Interviewer: The target is flavodoxin from Lactiplantibacillus pentosus: MQQHSLGPILGHIAGKPVHANQVTRKGARWDSGRMTPSDGQDTTSQGVARRITEKAHQIVIYWSRSGATELLASKIANLTNSDVCQITLTNPYPADYLETRTRANRERDTGLTPDLNMQLPDLTQYETVYLGFQTWAMTLSEPLKAFLQAYTETNYQANVSCHLKRMAAMVLATALM

The starting minibinder is: SRFERVVRRVVRELSKYVPVLRALVGLRAPIKVLIVDEDDPDTPAIVDLDSPRSSSITFLDPSGGVVTVRRERLRS

Structure prediction before any mutation:
Amino acid sequence: MQQHSLGPILGHIAGKPVHANQVTRKGARWDSGRMTPSDGQDTTSQGVARRITEKAHQIVIYWSRSGATELLASKIANLTNSDVCQITLTNPYPADYLETRTRANRERDTGLTPDLNMQLPDLTQYETVYLGFQTWAMTLSEPLKAFLQAYTETNYQANVSCHLKRMAAMVLATALM
Amino acid sequence: SRFERVVRRVVRELSKYVPVLRALVGLRAPIKVLIVDEDDPDTPAIVDLDSPRSSSITFLDPSGGVVTVRRERLRS
């Protein structure tokens, strides 16, 4: 039986250590977990990276399965002195690649996005918004779709007049058809 | 390349959301997308969704530099 342990710490994001613990390091190529069994530590056990300040001019928002996107997000956030917001889900994806792919395919085919478990940041204060994610079956990942859609369906809209919320909901529904 | 085609498809899909986000939350800031292929994460794409009259695909290499792979219009 072969076991994986957390790889070395490759950086930090909002005080959280960054490991790429489910991918084979560069040699021939990374392995997203398709060929290397998960040790169960990649998506649910690492804590949550969040840093929202009144001072930052940029924010990095990301969702990461294996840590590769999180590593990129950490490099960008450090270079730009950004706030950080990791997208978190009520029901995180399983560590196993094939189980994750099966669930993601079902969500895409049925049009249902996963439920978020996070406070949505106010994006109007920033000069630049970075959105980090992995490609997902050659398209936009479901957690990112859920994040973008949440700005129309959440308590976030509580501070906007009813007229604006109604107009915005109609625009979103049309854009998603 | 195959990744470049995926990036263009993803950018096209994201572009459907941007006008909605701007209308709903008053988001005026440029949006830059960090796109990773987890099977080849050494060459991610960084794309500016909001550049007027132009778009480009820029890669961030593993050494921390920024690699721009040909400027192309991602929107017409």

Designer: All structures and effects on binding here are a model's predictions, not measurements.

Interviewer: What do V33->I, E38->D and L60->Y do to the binder?

Designer: Predicted binding is greatly reduced. The binder sits differently, and position 38 loses its salt bridge to target R65 and hydrogen bonds to S66 and Q134. Positions 33 and 60 leave target F133 and L72. No single substitution can be blamed.

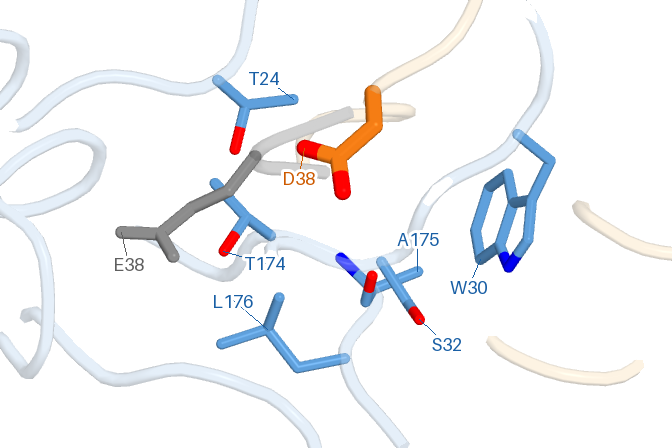
E38->D near target T24, S32 and A175, with the old binder overlaid on the new pose (old side chain gray, new orange, target blue). Throughout, dashed lines are the polar contacts of just the one model drawn; the discussion ignores those that don't recur across predictions.

Interviewer: What about V10->A, K32->F, V36->T and E38->P?

Designer: This variant underperforms badly in silico. Binder positions 32 and 36 lose the backbone hydrogen bonds pairing them with the target strand around L131 and F133. Proline cannot replace glutamate's polar contacts, and A10 loses target F133.

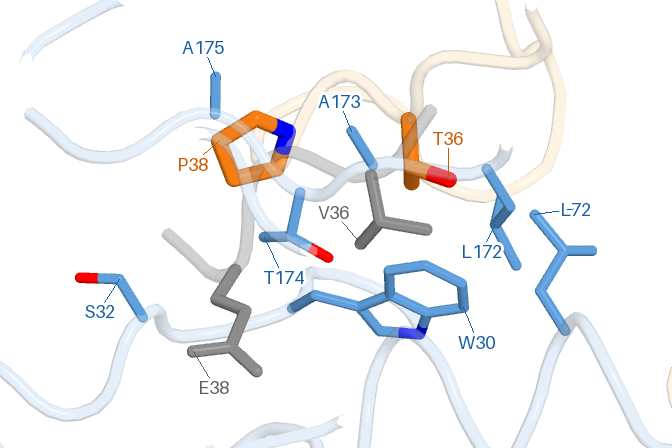
V36->T and E38->P near target W30, S32 and L72.

Interviewer: And L14->K, K16->A and E38->I?

Designer: It is a far poorer predicted binder, with no reliable placement. Plausibly, lysine puts charge where leucine met hydrophobic target F133 and L140, while isoleucine removes the charge facing target R65.

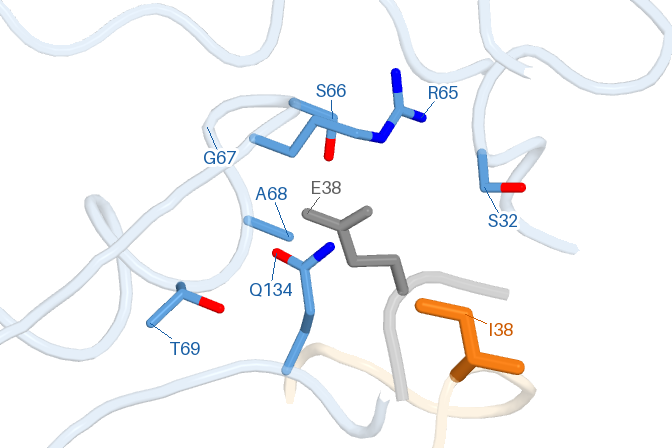
E38->I overlaid on the earlier pose, near target R65, S66 and Q134.

Interviewer: How do K32->E, D39->L and P41->D fare?

Designer: Predicted binding falls sharply, and the model cannot settle on a complex. Binder K32 lay against target T128 and Y130, D39 paired with target R34, and P41 touched target A68. Changing charge at all three may disturb those contacts.

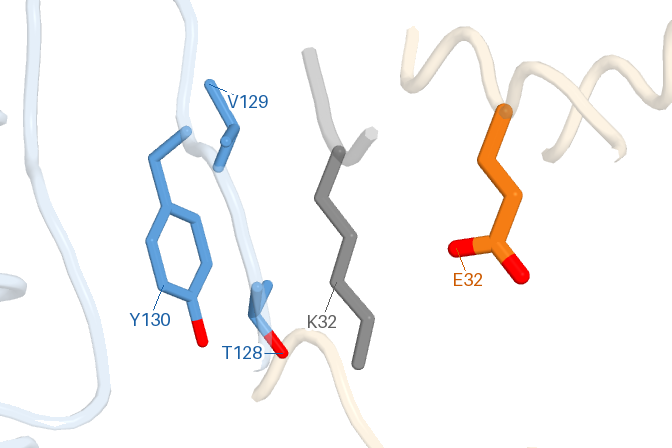
K32->E overlaid on the earlier pose, beside target T128, V129 and Y130.

Interviewer: What happens with V6->S, V25->A, K32->I and E38->D?

Designer: Predicted binding is improved, making this the best design so far. Binder I32 keeps the strand pairing and lies against target Y130, a natural fit for a strand-favoring hydrophobic residue. D38 still reaches target R65 and S66, so aspartate alone seems unlikely to explain the first variant's drop. Binder S6 retains target T135 and M138, and A25 retains Y151. The credit cannot be divided.

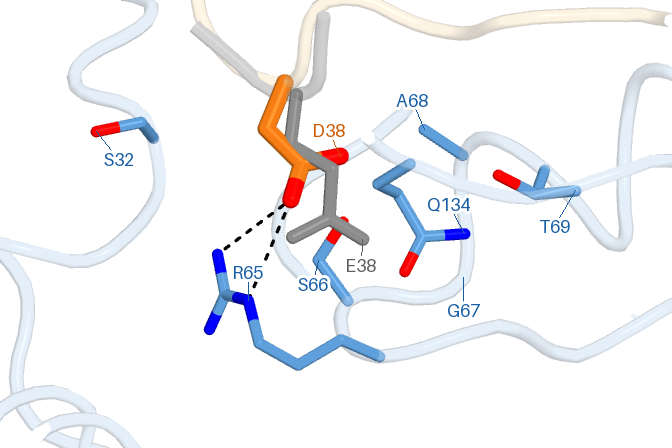
E38->D beside target S32, R65 and S66.

Interviewer: Building on that, what of E13->L, G26->A, D39->E and D42->L?

Designer: The variant underperforms heavily in silico and has no dependable pose. Binder E13 hydrogen-bonded to target T139 and the L140 backbone, which leucine's side chain cannot do. That is one possible cause.

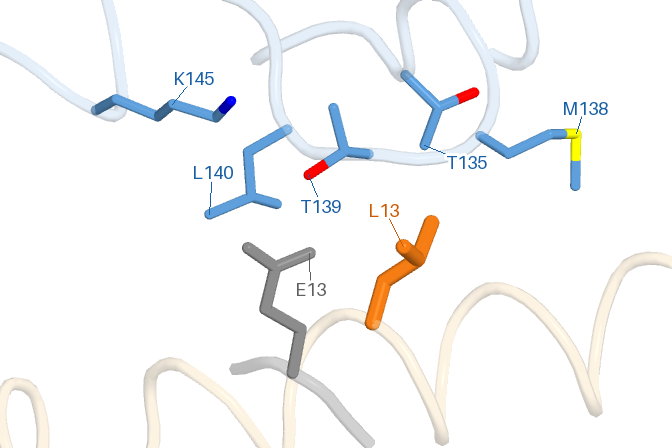
E13->L near target T139, L140 and K145.

Interviewer: And V10->A, D39->S and L60->R?

Designer: Predicted binding is essentially unchanged, so they are not kept. Binder A10 holds only target F133, S39 loses the hydrogen bond to target S32, and position 60 has no lasting contact either way. These losses seem tolerable, or are offset by new contacts, such as binder F59 with target Y130.

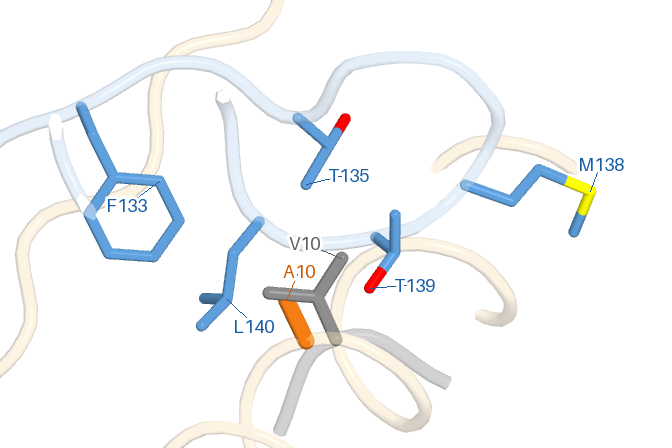
V10->A near target F133, T135 and L140.

Interviewer: What comes of R2->L, A29->F and I35->Y?

Designer: A much poorer predicted binder, which the model cannot place with confidence. Binder A29 sat against target E127 and T128, and I35 against F133. Aromatic rings may crowd both ends of the paired strand.

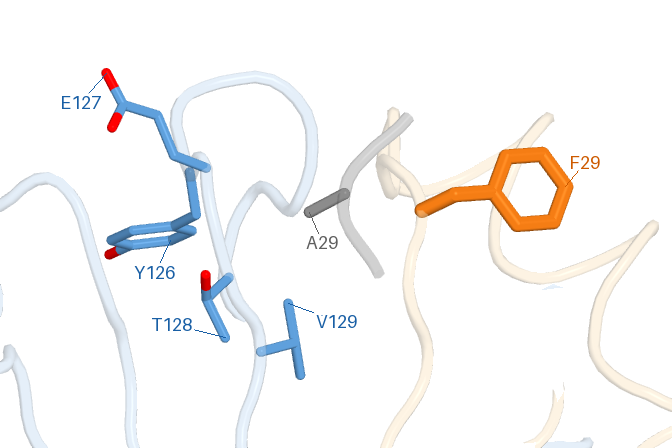
A29->F overlaid on the earlier pose, near target Y126, E127 and T128.

Interviewer: How about L24->A, V36->S and T68->A?

Designer: Predicted binding is strongly reduced. The binder shifts, and A24 loses leucine's contacts with target T152 and Q157. Binder S36 keeps its backbone bond to target F133 and hydrogen-bonds to T69, so lost helix packing may matter more. Binder position 68 stays outside the interface.

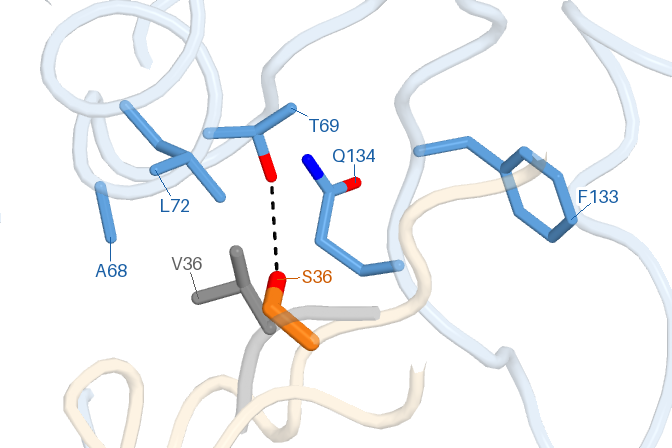
V36->S near target T69, L72 and F133.

Interviewer: And R5->F, E13->Q, P44->Y and V69->L?

Designer: This variant underperforms by a wide margin in silico. It adopts another pose, where binder Q13 touches target M138 instead of bonding to T139 and L140, and Y44 leaves target L72. Glutamate's charge may help secure those bonds, though its role is not isolated.

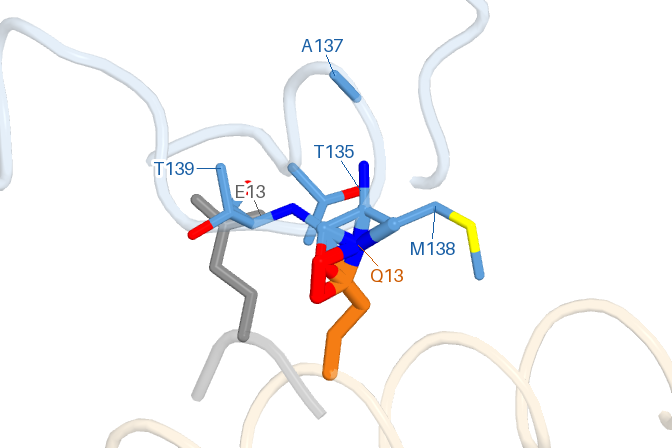
E13->Q near target M138 and T139, with the old binder overlaid on the new pose.

Interviewer: What about R9->H, V36->T and V66->P?

Designer: Predicted binding stays about level, and the best design so far stands. Binder H9 still touches target M138, while P66 loses L79. Threonine keeps valine's branched shape and backbone pairing and adds a hydrogen bond to target T69, so this spot appears to accept some polarity.

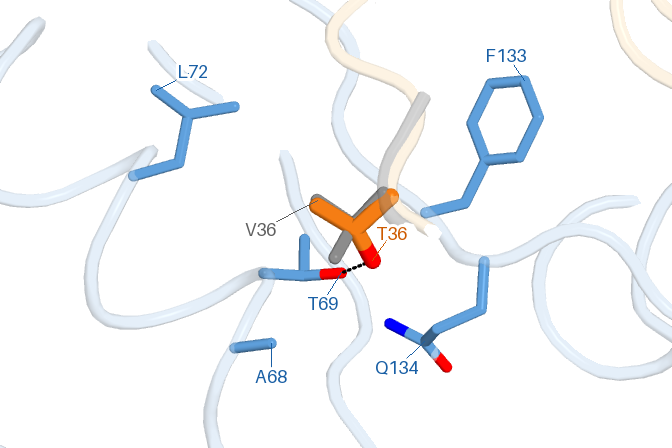
V36->T beside target A68, T69 and F133.

Interviewer: And D38->G, D42->N and V67->T?

Designer: Predicted binding is reduced. Glycine gives up the bonds to target R65 and S66. Binder D39 takes them over but loses target S32, apparently an incomplete substitute. Binder N42 gains target W30, and T67 makes no lasting contact.

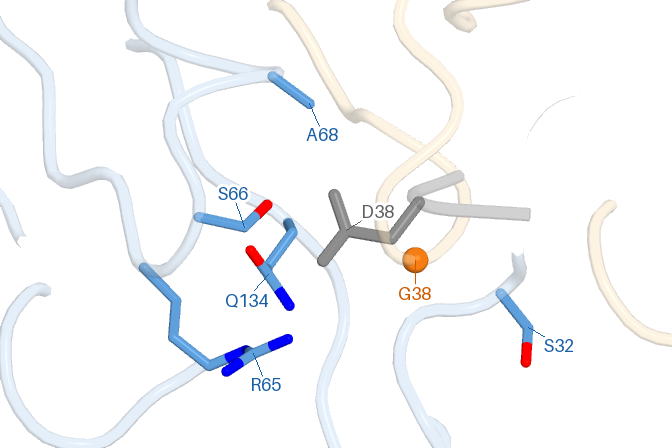
D38->G near target S32, R65 and S66.

Interviewer: What do R2->I, L24->V and L34->H give?

Designer: A far poorer predicted binder, without a trustworthy pose. Binder L34 nestled against target I76, Y130 and G132, a largely nonpolar patch that probably suits histidine poorly. Valine also shortens position 24's reach toward target T152.

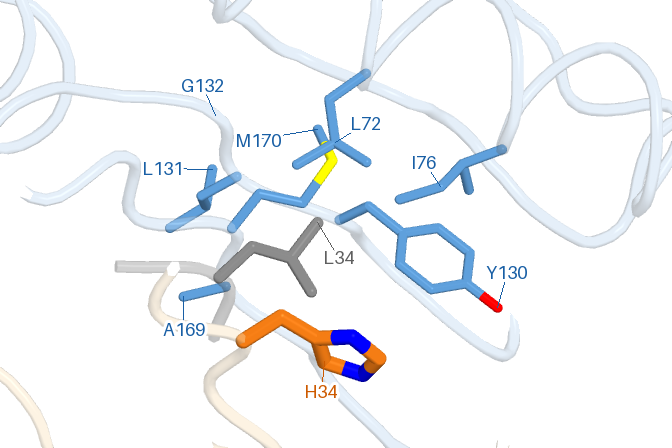
L34->H near target I76, Y130 and G132.

Interviewer: And P30->F, L34->N, V36->S and D42->N?

Designer: Predicted binding drops steeply, and no convincing complex emerges. Three substitutions fall on the binder strand that pairs with target V129, L131 and F133. Asparagine and serine favor strands less than leucine and valine, which could weaken that pairing.

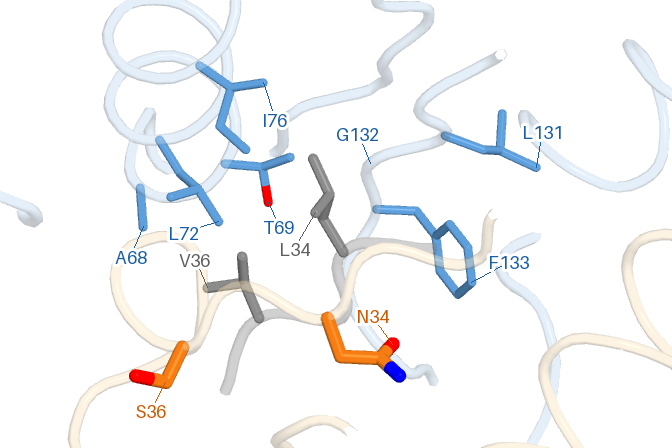
L34->N and V36->S overlaid on the earlier pose, near target T69, I76 and F133.

Interviewer: How do L14->V, P30->R and I35->V turn out?

Designer: The variant outperforms in silico and becomes the best design so far. Binder V14 still meets target F133 and L140, and V35 keeps F133. Unlike proline, arginine has a backbone NH to donate, and position 30 now pairs with target E127 as well as V129. Binder A29 and I31 gain contacts too. Extended pairing is a plausible reason, though the substitutions come together.

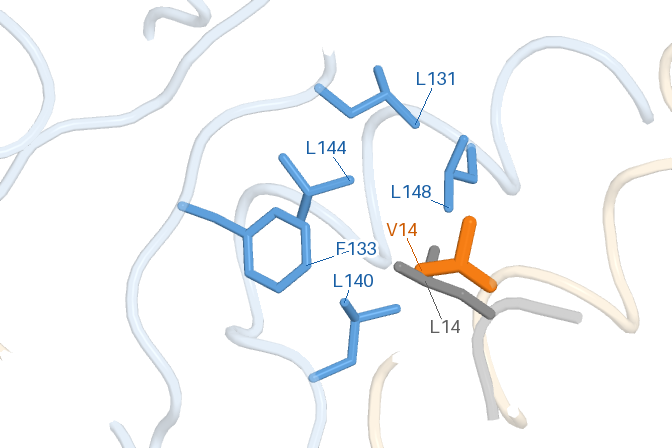
L14->V among target F133, L140 and L148.

Interviewer: From there, what about V14->W, P41->L and F59->I?

Designer: Predicted binding is much reduced. Binder W14 reaches target L131 and L148 but loses F133, and binder Y17 loses its hydrogen bond to target Q149, suggesting that the bulk displaces the helix. Binder L41 keeps proline's contacts, while I59 loses target I76 and Y130.

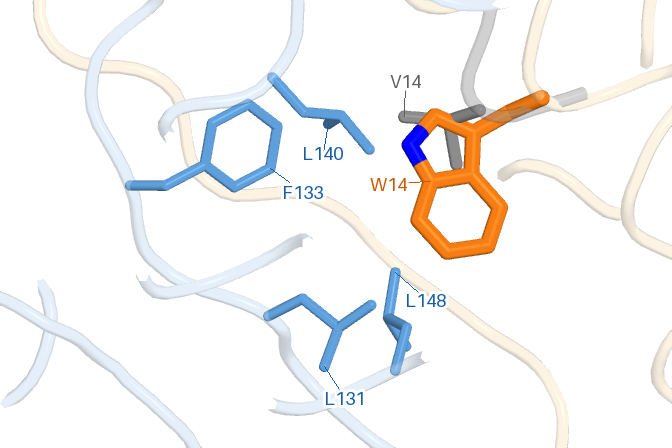
V14->W among target L131, F133, L140 and L148.

Interviewer: And Y17->Q, A25->Y, D38->N and P44->L?

Designer: It underperforms severely in silico. The pose shifts, neutral N38 loses target R65 and S66, and Q17 loses target Q149. Binder L44 keeps target L72, and Y25 gains hydrogen bonds to target D122 and L123, apparently too little to compensate.

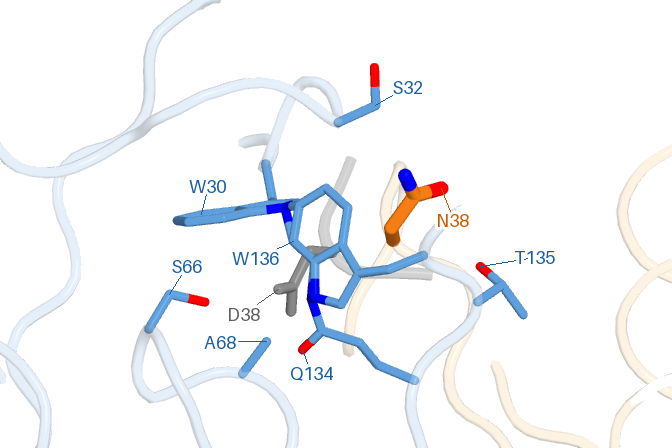
D38->N near target W30, T135 and W136.

Interviewer: What about V14->A, L24->A, D38->P and P41->D?

Designer: This is a much poorer predicted binder, and its placement is uncertain. The alanines remove hydrophobic bulk facing target L140 and T152, proline removes the partner of target R65, and aspartate puts charge beside target W30. Any could contribute.

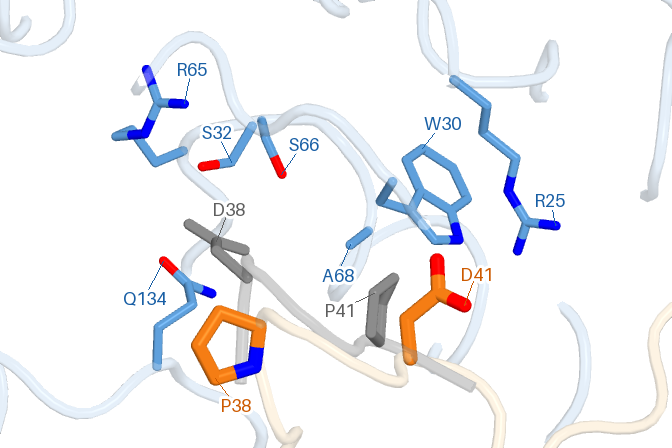
D38->P and P41->D overlaid on the earlier pose, near target W30, R65 and A68.

Interviewer: Which design is best overall?

Designer: The one carrying V6->S, L14->V, V25->A, P30->R, K32->I, I35->V and E38->D. It is a better predicted binder than the start, with a confidently modelled interface: SRFERSVRRVVREVSKYVPVLRALAGLRARIIVLVVDDDDPDTPAIVDLDSPRSSSITFLDPSGGVVTVRRERLRS

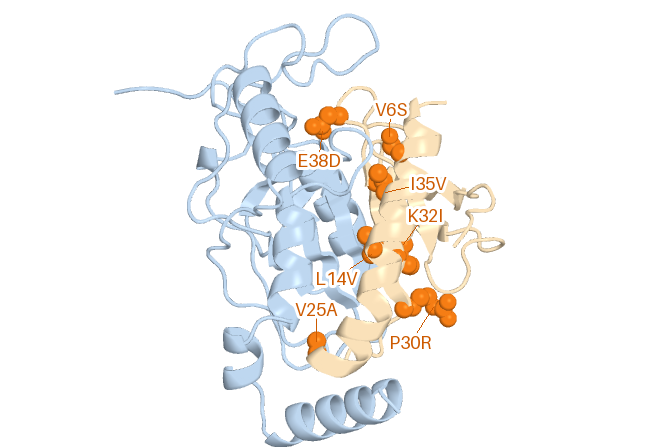
The final complex, with target pale blue, binder pale orange and side chains changed from the start as orange spheres.

Interviewer: What does this target want from a binder?

Designer: The predictions favor a binder strand, positions 30 to 36, paired with target E127 through F133. It suits a free backbone NH at 30, isoleucine at 32, leucine at 34 and compact branched residues at 35 and 36.

On the binder helix, they favor a medium hydrophobic residue at 14 against target F133 and L140, glutamate at 13 for T139, tyrosine at 17 for Q149, and leucine at 24 for T152. In the loop, they favor an acid at 38 facing target R65 and S66.

Since substitutions come in groups, the cautions are inferences: avoid polar residues at 34, aromatic bulk at 14, 29 or 35, shortening 24, and removing the negative charge at 13 or 38.